How does a nanobody grip the side of a helix that offers a tyrosine ring, a lysine and a pair of alanines, with exposed backbone where the helix ends? Such a surface mixes nonpolar patches with polar groups that need new partners once water is displaced. The site belongs to a DUF4031 domain-containing protein from Gammaproteobacteria.

Target sequence: MSIYVDNSKVAFKGREWCHMMADTLQELHYFAAKMGVDPRLFHRSASYPHYDITIQMRETMISHGAIIADRRTIIACGKKLKIELALECK

Starting nanobody: DVQLVESGGGLVQPGGSLRLSCAASGFTISTYLMSWFRQAPGKEREFIGAIWYKRGYKYYAVSEKGRFTISRDNSKNTLYLQMNSLRPEDTAVYYCAAERADDRSASMFDIDYWGQGTLVTVSS

In silico complex, binder last:
């Protein structure tokens, strides 16, 4: 049961952003709530369900036990979340 | 002493609505991450949603397109769950939970306080 952050650095609106994912949607949403991530930063319709987080928040999440994951791990995790999201909508 | 007391559960027909309450004592809910969980028979406890203490951001793990709404009334120190369009699959014991805002635990669902639960049964 893990929270993952990636190594992206996407510049947008004066900040640098990366992605947060988790093994399950429950864990993803609960950790976002725990860290106070704006729920509007959850992207369910993107290639993979994730939260956009700032690099500053990424560092905080790592201190709370989030795992730095490579792109392959992020993609595999995101595919599982996408399946889970589709099942919950039914 | 800290206490969370859920109420408002009961028997309801499919399509019906219920509003659950969670009265907190011994701490101030506005300084805690307040959340709802449920546990159906034979299943693991699952996260429903939470309300973040600062800006009142609401988070939902149950993908029901607004069937469930979390709210709080800080003046009454009470958390609520409004459940609409209920289905038999919503049958479960519903728990409220509190985690301190500054909790630095790495564990997911490292809840400081749990309520005793209130049973919701959705049956025709």
């Amino acid at each position: 049961m893990s929270i993952y952050v990636d190594n992206s650095k996407v510049a947008f609106k004066g900040r640098e952003w990366c992605h947060m994912m988790a093994d399950t949607l429950q864990e993803l949403h609960y950790f976002a709530a725990k860290m106070g991530v704006d729920p509007r930063l959850f992207h369910r319709s993107a290639s993979y369900p994730h939260y956009d987080i700032t690099i500053q928040m990424r560092e905080t999440m790592i201190s709370h036990g989030a795992i730095i994951a490579d792109r392959r791990t992020i993609i595999a995790c995101g595919k599982k979340l996408k399946i889970e999201l589709a099942l919950e909508c039914k | 002493d800290v206490q969370l007391v859920e109420s408002g559960g009961g028997l309801v027909q499919p399509g019906g609505s219920l509003r659950l309450s969670c009265a907190a004592s011994g701490f101030t809910i506005s300084t805690y991450l307040m959340s709802w969980f449920r546990q159906a028979p034979g299943k693991e406890r699952e996260f429903i949603g939470a309300i973040w203490y600062k800006r009142g951001y609401k988070y939902y793990a149950v993908s029901e397109k607004g069937r469930f709404t979390i709210s709080r009334d800080n003046s009454k120190n009470t958390l609520y769950l409004q459940m609409n369009s209920l289905r038999p699959e919503d049958t479960a014991v519903y728990y409220c939970a509190a985690e301190r805002a500054d909790d630095r635990s790495a564990s997911m669902f490292d809840i400081d306080y749990w309520g005793q639960g209130t049973l919701v049964t959705v049956s025709s």

Every structure and binding outcome here is predicted by computation, and none is measured. Numbering runs sequentially along each chain, without an antibody scheme. Mutations are always in the binder, and each variant is compared with the working design, the best up to that point.

In the starting model, the binder's L33, F37, F47 and several CDR3 residues surround target Y30. Binder E99 reaches both that tyrosine and target K34, while W52, Y57 and Y59 of CDR2 cover the end of the target helix and the loop beyond it.

M108->G gives a far better predicted binder. The methionine lies against target E27 and Y30; glycine gives up that packing and takes over from binder S107 in making a backbone hydrogen bond to target K34. Binder A106 now reaches target I3 and F31, and binder R104 reaches target M35, suggesting that a smaller, more flexible residue lets CDR3 settle closer. This becomes the working design.

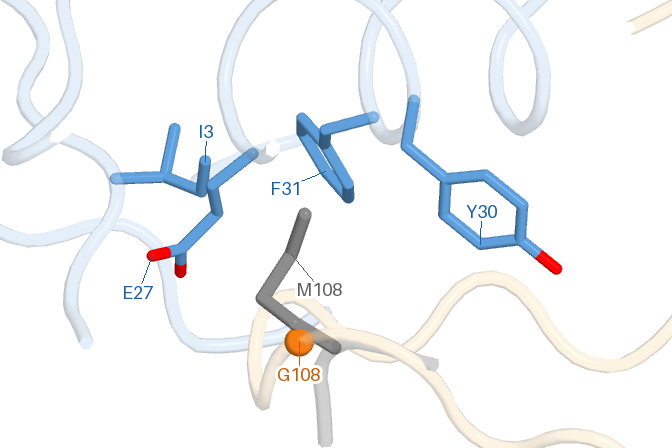
M108->G beside target I3, E27, Y30 and F31, with the old side chain gray, the new residue orange and target residues blue. Only one of the repeated predictions is pictured each time, with dashes for its possible hydrogen bonds; the text follows the consensus of the predictions, so the two can differ.

With Y57->N/E99->K/R104->K, the nanobody is a far poorer predicted binder and has no reliable placement. In the working design, Y57 covers target G36 through P39, R104 meets target M35 and H64, and E99 forms a salt bridge with target K34. Facing that lysine with another lysine is a likely problem, though the three changes cannot be separated.

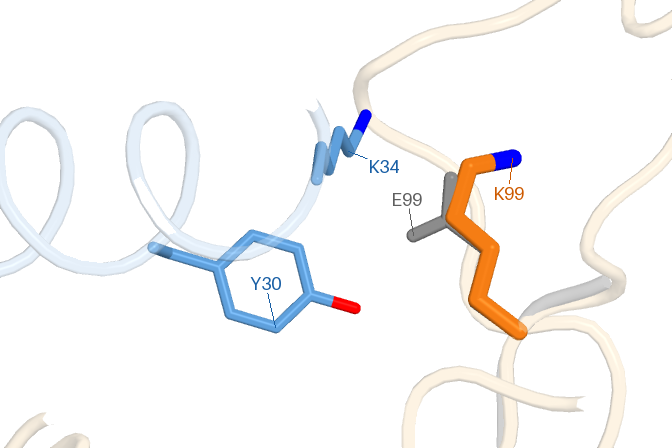
E99->K near target Y30 and K34, superimposed on the working design's pose.

D103->N makes a better predicted binder and is carried forward. Both side chains only graze target K34, and binder F37 loses its contact with target Y30, so the contacts do not explain the gain. The amide keeps the shape of aspartate while removing its charge, which may suit this edge of the interface.

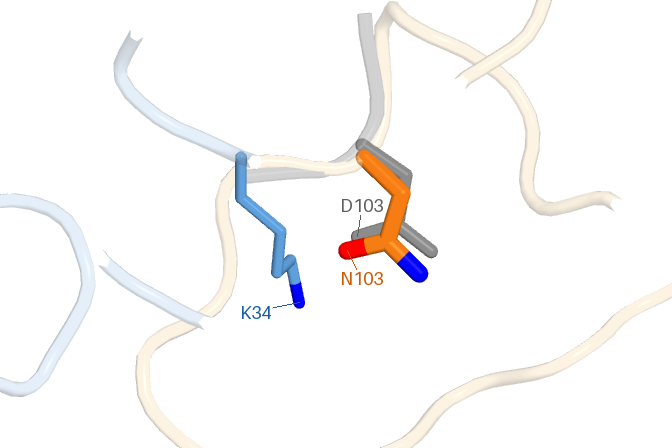
D103->N next to target K34.

The variant L33->I/R104->T/D110->Q is a much poorer predicted binder, with no dependable pose. It alters the leucine resting on target Y30, A33 and K34, shortens the side chain lying along target M35 and H64, and removes a second acid paired with target K34. Any of these could contribute.

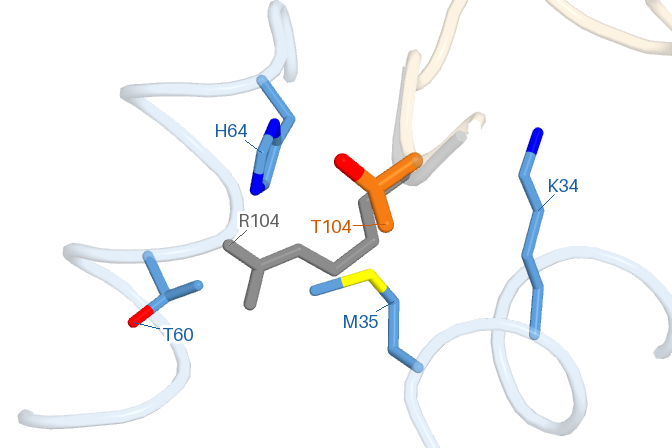
R104->T with target K34, M35, T60 and H64.

Y53->W leaves predicted binding about the same. The tyrosine has no consistent partner on the target, and the larger indole merely brushes target K34. Extra aromatic surface seems to earn little here, and the working design keeps tyrosine.

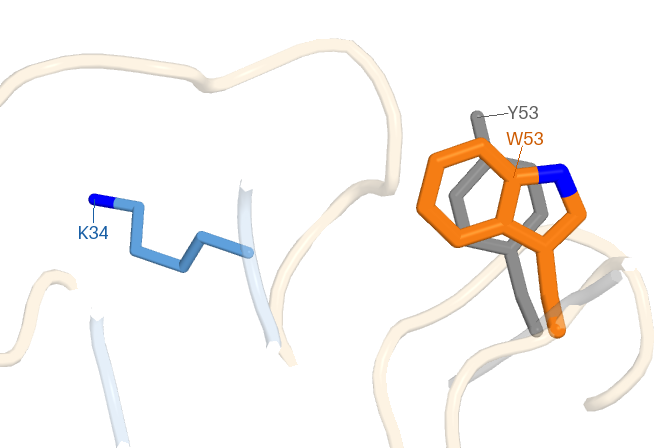
Y53->W near target K34.

Combining E99->D/N103->Q/F109->L produces a far poorer predicted binder that cannot be placed with confidence. E99 normally bonds to target Y30 and K34, F109 spreads over target Q26, E27 and Y30, and N103 is peripheral. Shrinking two neighbours of the target tyrosine at once may be the cost, but neither is tested alone.

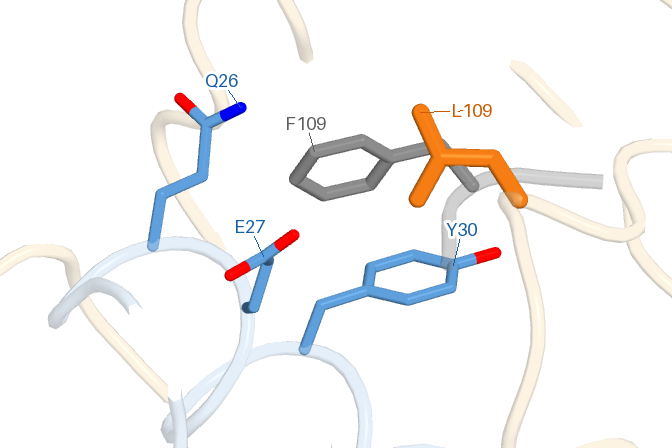
F109->L beside target Q26, E27 and Y30.

N103->E yields a poorer predicted binder. The faint contact with target K34 disappears, while binder F37 returns to target Y30. Glutamate finds no salt bridge with the nearby lysine, and since aspartate also trails asparagine, negative charge appears unwelcome at this position.

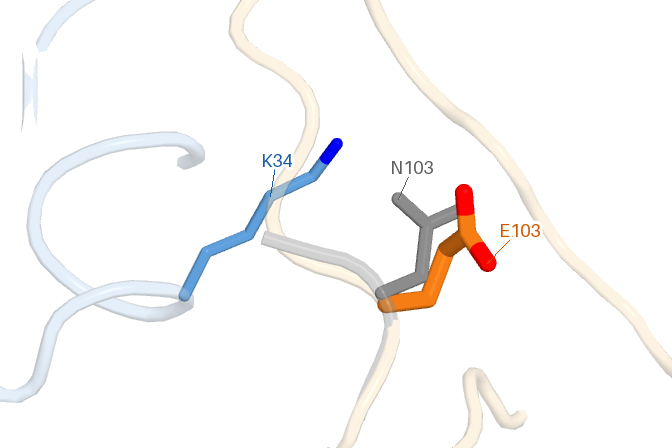
N103->E alongside target K34.

For L33->V/Y59->T/E99->M, the result is a far poorer predicted binder without a trustworthy pose. Valine shortens the leucine that meets the target helix, and methionine cannot reproduce the salt bridge of E99. Threonine removes a ring that lies on target A32, A33, V37 and P39 and whose hydroxyl bonds to the V37 backbone. The blame cannot be divided among them.

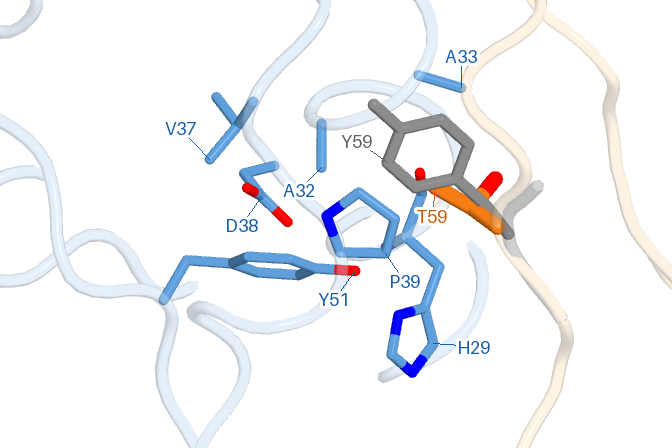
Y59->T overlaid on the working design's pose, with target H29, A32, A33, V37, D38, P39 and Y51.

S35->D alone makes a far poorer predicted binder, and no convincing complex emerges. The serine hardly touches target Y30, but it sits among the binder residues that receive that ring. A carboxylate there would probably be partly buried and close to binder E99, so even a light contact can mark a demanding position.

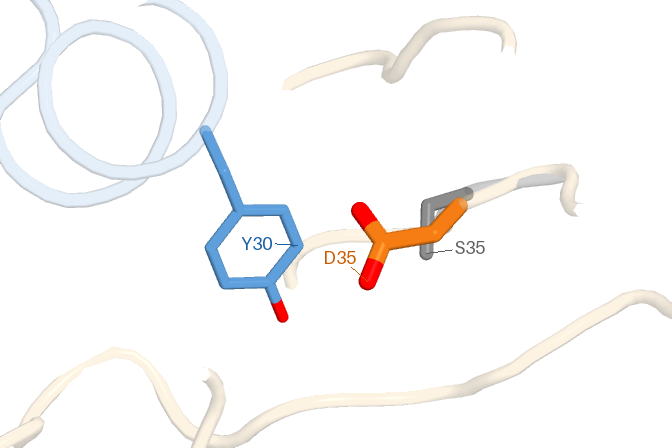
S35->D near target Y30, placed on the working design's pose.

The reversal G108->M gives a poorer predicted binder. Methionine again rests on target Y30, where glycine makes only glancing contact, but binder A106, F109 and D110 lose their respective contacts with target I3, E27 and K34. This supports the idea that bulk here compromises the fit of the surrounding loop.

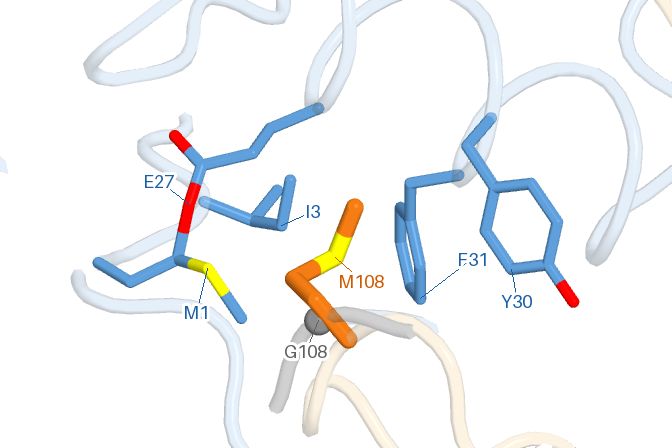
G108->M among target M1, I3, E27, Y30 and F31.

Y57->Q/N103->D/S105->N is a much poorer predicted binder. Of the target stretch from G36 to P39 that tyrosine covers, glutamine retains only P39, and binder S63 also leaves target E88. N105 preserves the backbone hydrogen bond to target K34. Reduced loop coverage and the restored acid at 103 plausibly share the cost.

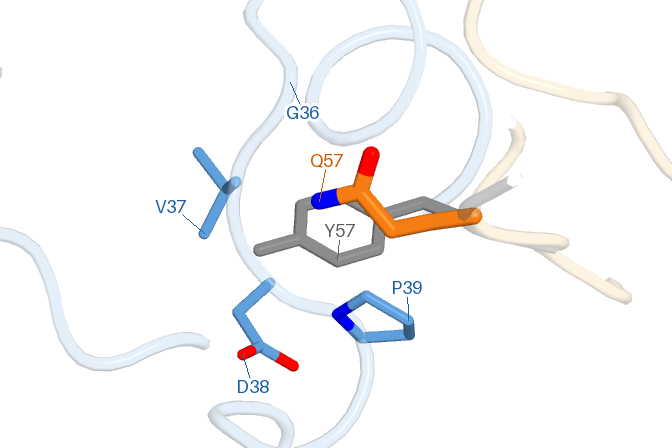
Y57->Q against target G36, V37, D38 and P39.

E99->D/R104->Y/A106->V comes out as a far poorer predicted binder, although many contacts survive. D99 still bonds to target Y30 and K34, and Y104 still meets target M35 and H64. Valine, however, lacks the alanine's backbone-to-backbone hydrogen bond with target H64, and binder D110 loses its salt bridge. The backbone bond to target K34 also moves from binder S105 to N103, suggesting that the mutations together shift CDR3.

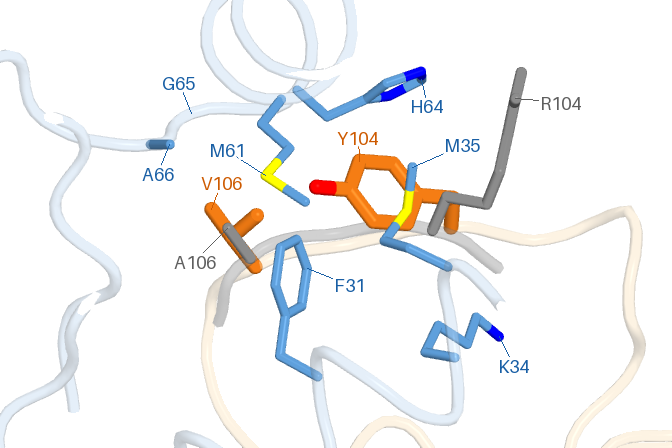
A106->V and R104->Y with target F31, K34, M35, M61, H64, G65 and A66.

Y59->E turns the working design into a far poorer predicted binder with no reliable pose. The tyrosine covers a largely nonpolar patch and donates a hydrogen bond to the backbone of target V37. A charged glutamate offers neither a ring nor a donor, and is probably costly to strip of water there.

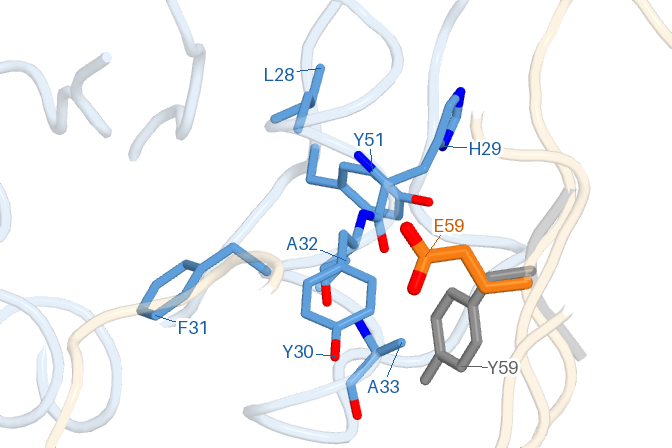
Y59->E superimposed on the working design's pose, near target L28 through A33 and Y51.

With I111->Q, the design is a poorer predicted binder. Nonpolar contact with target Y30 is exchanged for a hydrogen bond, and the salt bridge from binder D110 to target K34 is lost. The new bond apparently does not repay those losses.

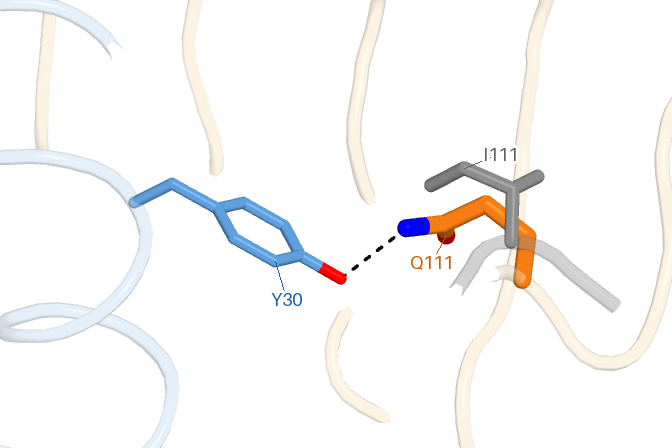
I111->Q beside target Y30.

W52->N/Y53->W/S105->R gives a better predicted binder, and all three mutations enter the working design. Where tryptophan leans on target G36, N52 hydrogen-bonds to the backbone of target A33. W53 has no steady contact, and R105 keeps the backbone bond to target K34, while binder Y57 and S63 slip off target G36 and E88, respectively. The new bond at the helix end is an attractive explanation, but this variant does not isolate it.

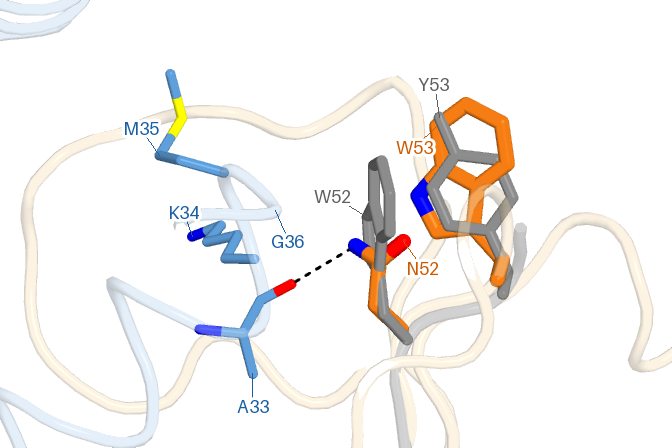
W52->N and Y53->W near target A33, K34, M35 and G36.

R104->A is about as good a predicted binder as the working design. Alanine trades the arginine's contacts with target M35 and H64 for one with K34, and binder G108 gains a backbone bond to that lysine amid other gains and losses. The long, charged side chain seems dispensable, though the mutation is not adopted.

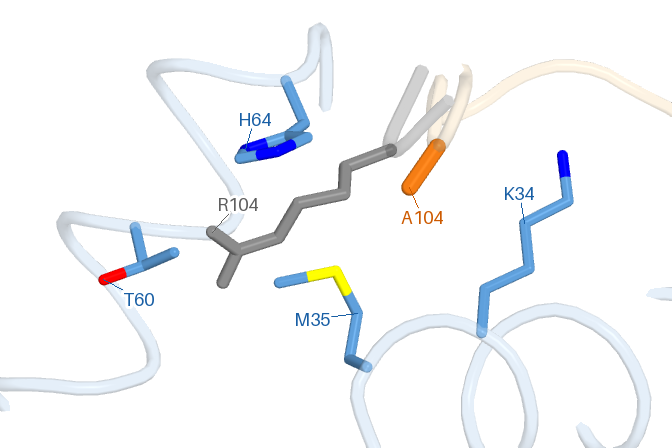
R104->A with target K34, M35, T60 and H64.

After Y59->H, predicted binding is essentially unchanged. Histidine keeps the hydrogen bond to the target V37 backbone and the packing against A32, A33 and P39, and adds contact with target H29 and a bond to target Y51. Set beside the glutamate result, this suggests that a ring bearing a donor is what matters. Tyrosine stays.

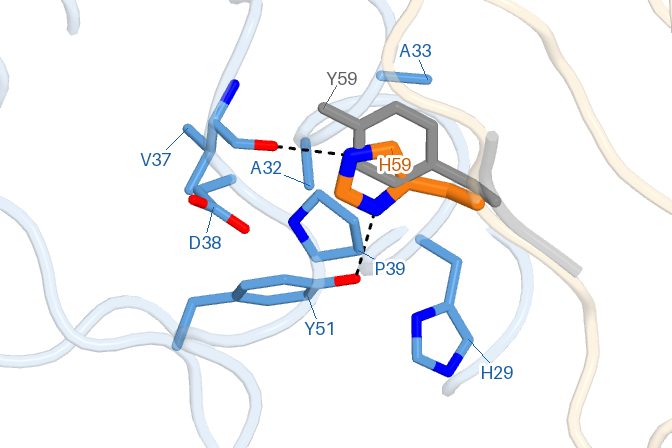
Y59->H among target H29, A32, A33, V37, D38, P39 and Y51.

N103->S makes neither a better nor a poorer predicted binder, and asparagine is retained. A slight touch on target K34 gives way to an equally slight one on target H64. Two neutral residues performing alike fits the view that charge matters more here than any particular contact.

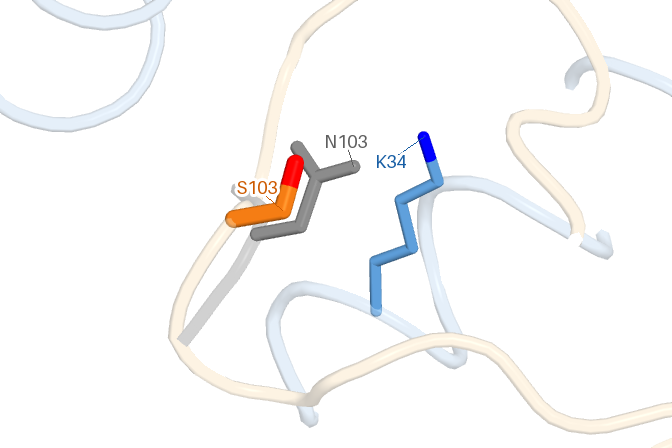
N103->S near target K34.

N52->L results in a far poorer predicted binder. Leucine cannot make the side-chain hydrogen bond to the target A33 backbone and only skims A33 and G36, while binder F47 loses contact with target H29. Since leucine and asparagine are similar in size, the polar amide appears important in this design.

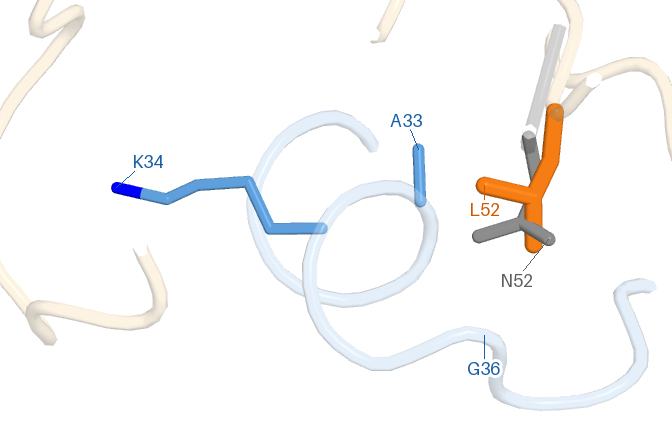
N52->L beside target A33, K34 and G36.

The best design overall carries W52->N/Y53->W/D103->N/S105->R/M108->G. It is a far better predicted binder than the start, and its interface is modelled with confidence.

Final sequence: DVQLVESGGGLVQPGGSLRLSCAASGFTISTYLMSWFRQAPGKEREFIGAINWKRGYKYYAVSEKGRFTISRDNSKNTLYLQMNSLRPEDTAVYYCAAERADNRRASGFDIDYWGQGTLVTVSS

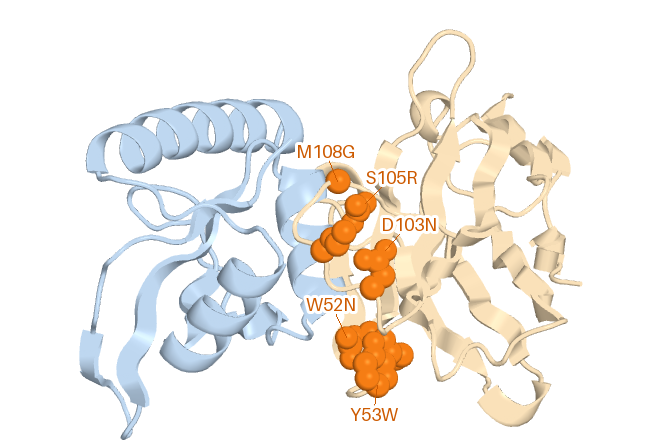
The final complex, with the target pale blue, the binder pale orange and side chains that differ from the start shown as orange spheres.

The predictions favor a binder that encloses target Y30 with nonpolar side chains, here L33, F47, F109 and I111, and meets target K34 with the acids E99 and D110. They favor glycine at binder position 108, apparently so that CDR3 can bring A106 against target I3 and F31 and bond through its backbone. In CDR2, the preferred arrangement has asparagine at 52 and a donor-bearing ring, tyrosine or histidine, at 59, both addressing exposed target backbone, with Y57 covering the adjacent loop. Support for L33, Y57, E99, A106, F109 and D110 comes only from contacts and combined mutations, and for F47 from contacts alone.

Binder positions 53 and 104 tolerate the single substitutions tried, and 103 does best with a small neutral polar residue. The models disfavor acids at 35, 59 and 103, leucine at 52, methionine at 108 and glutamine in place of the nonpolar side chain at 111.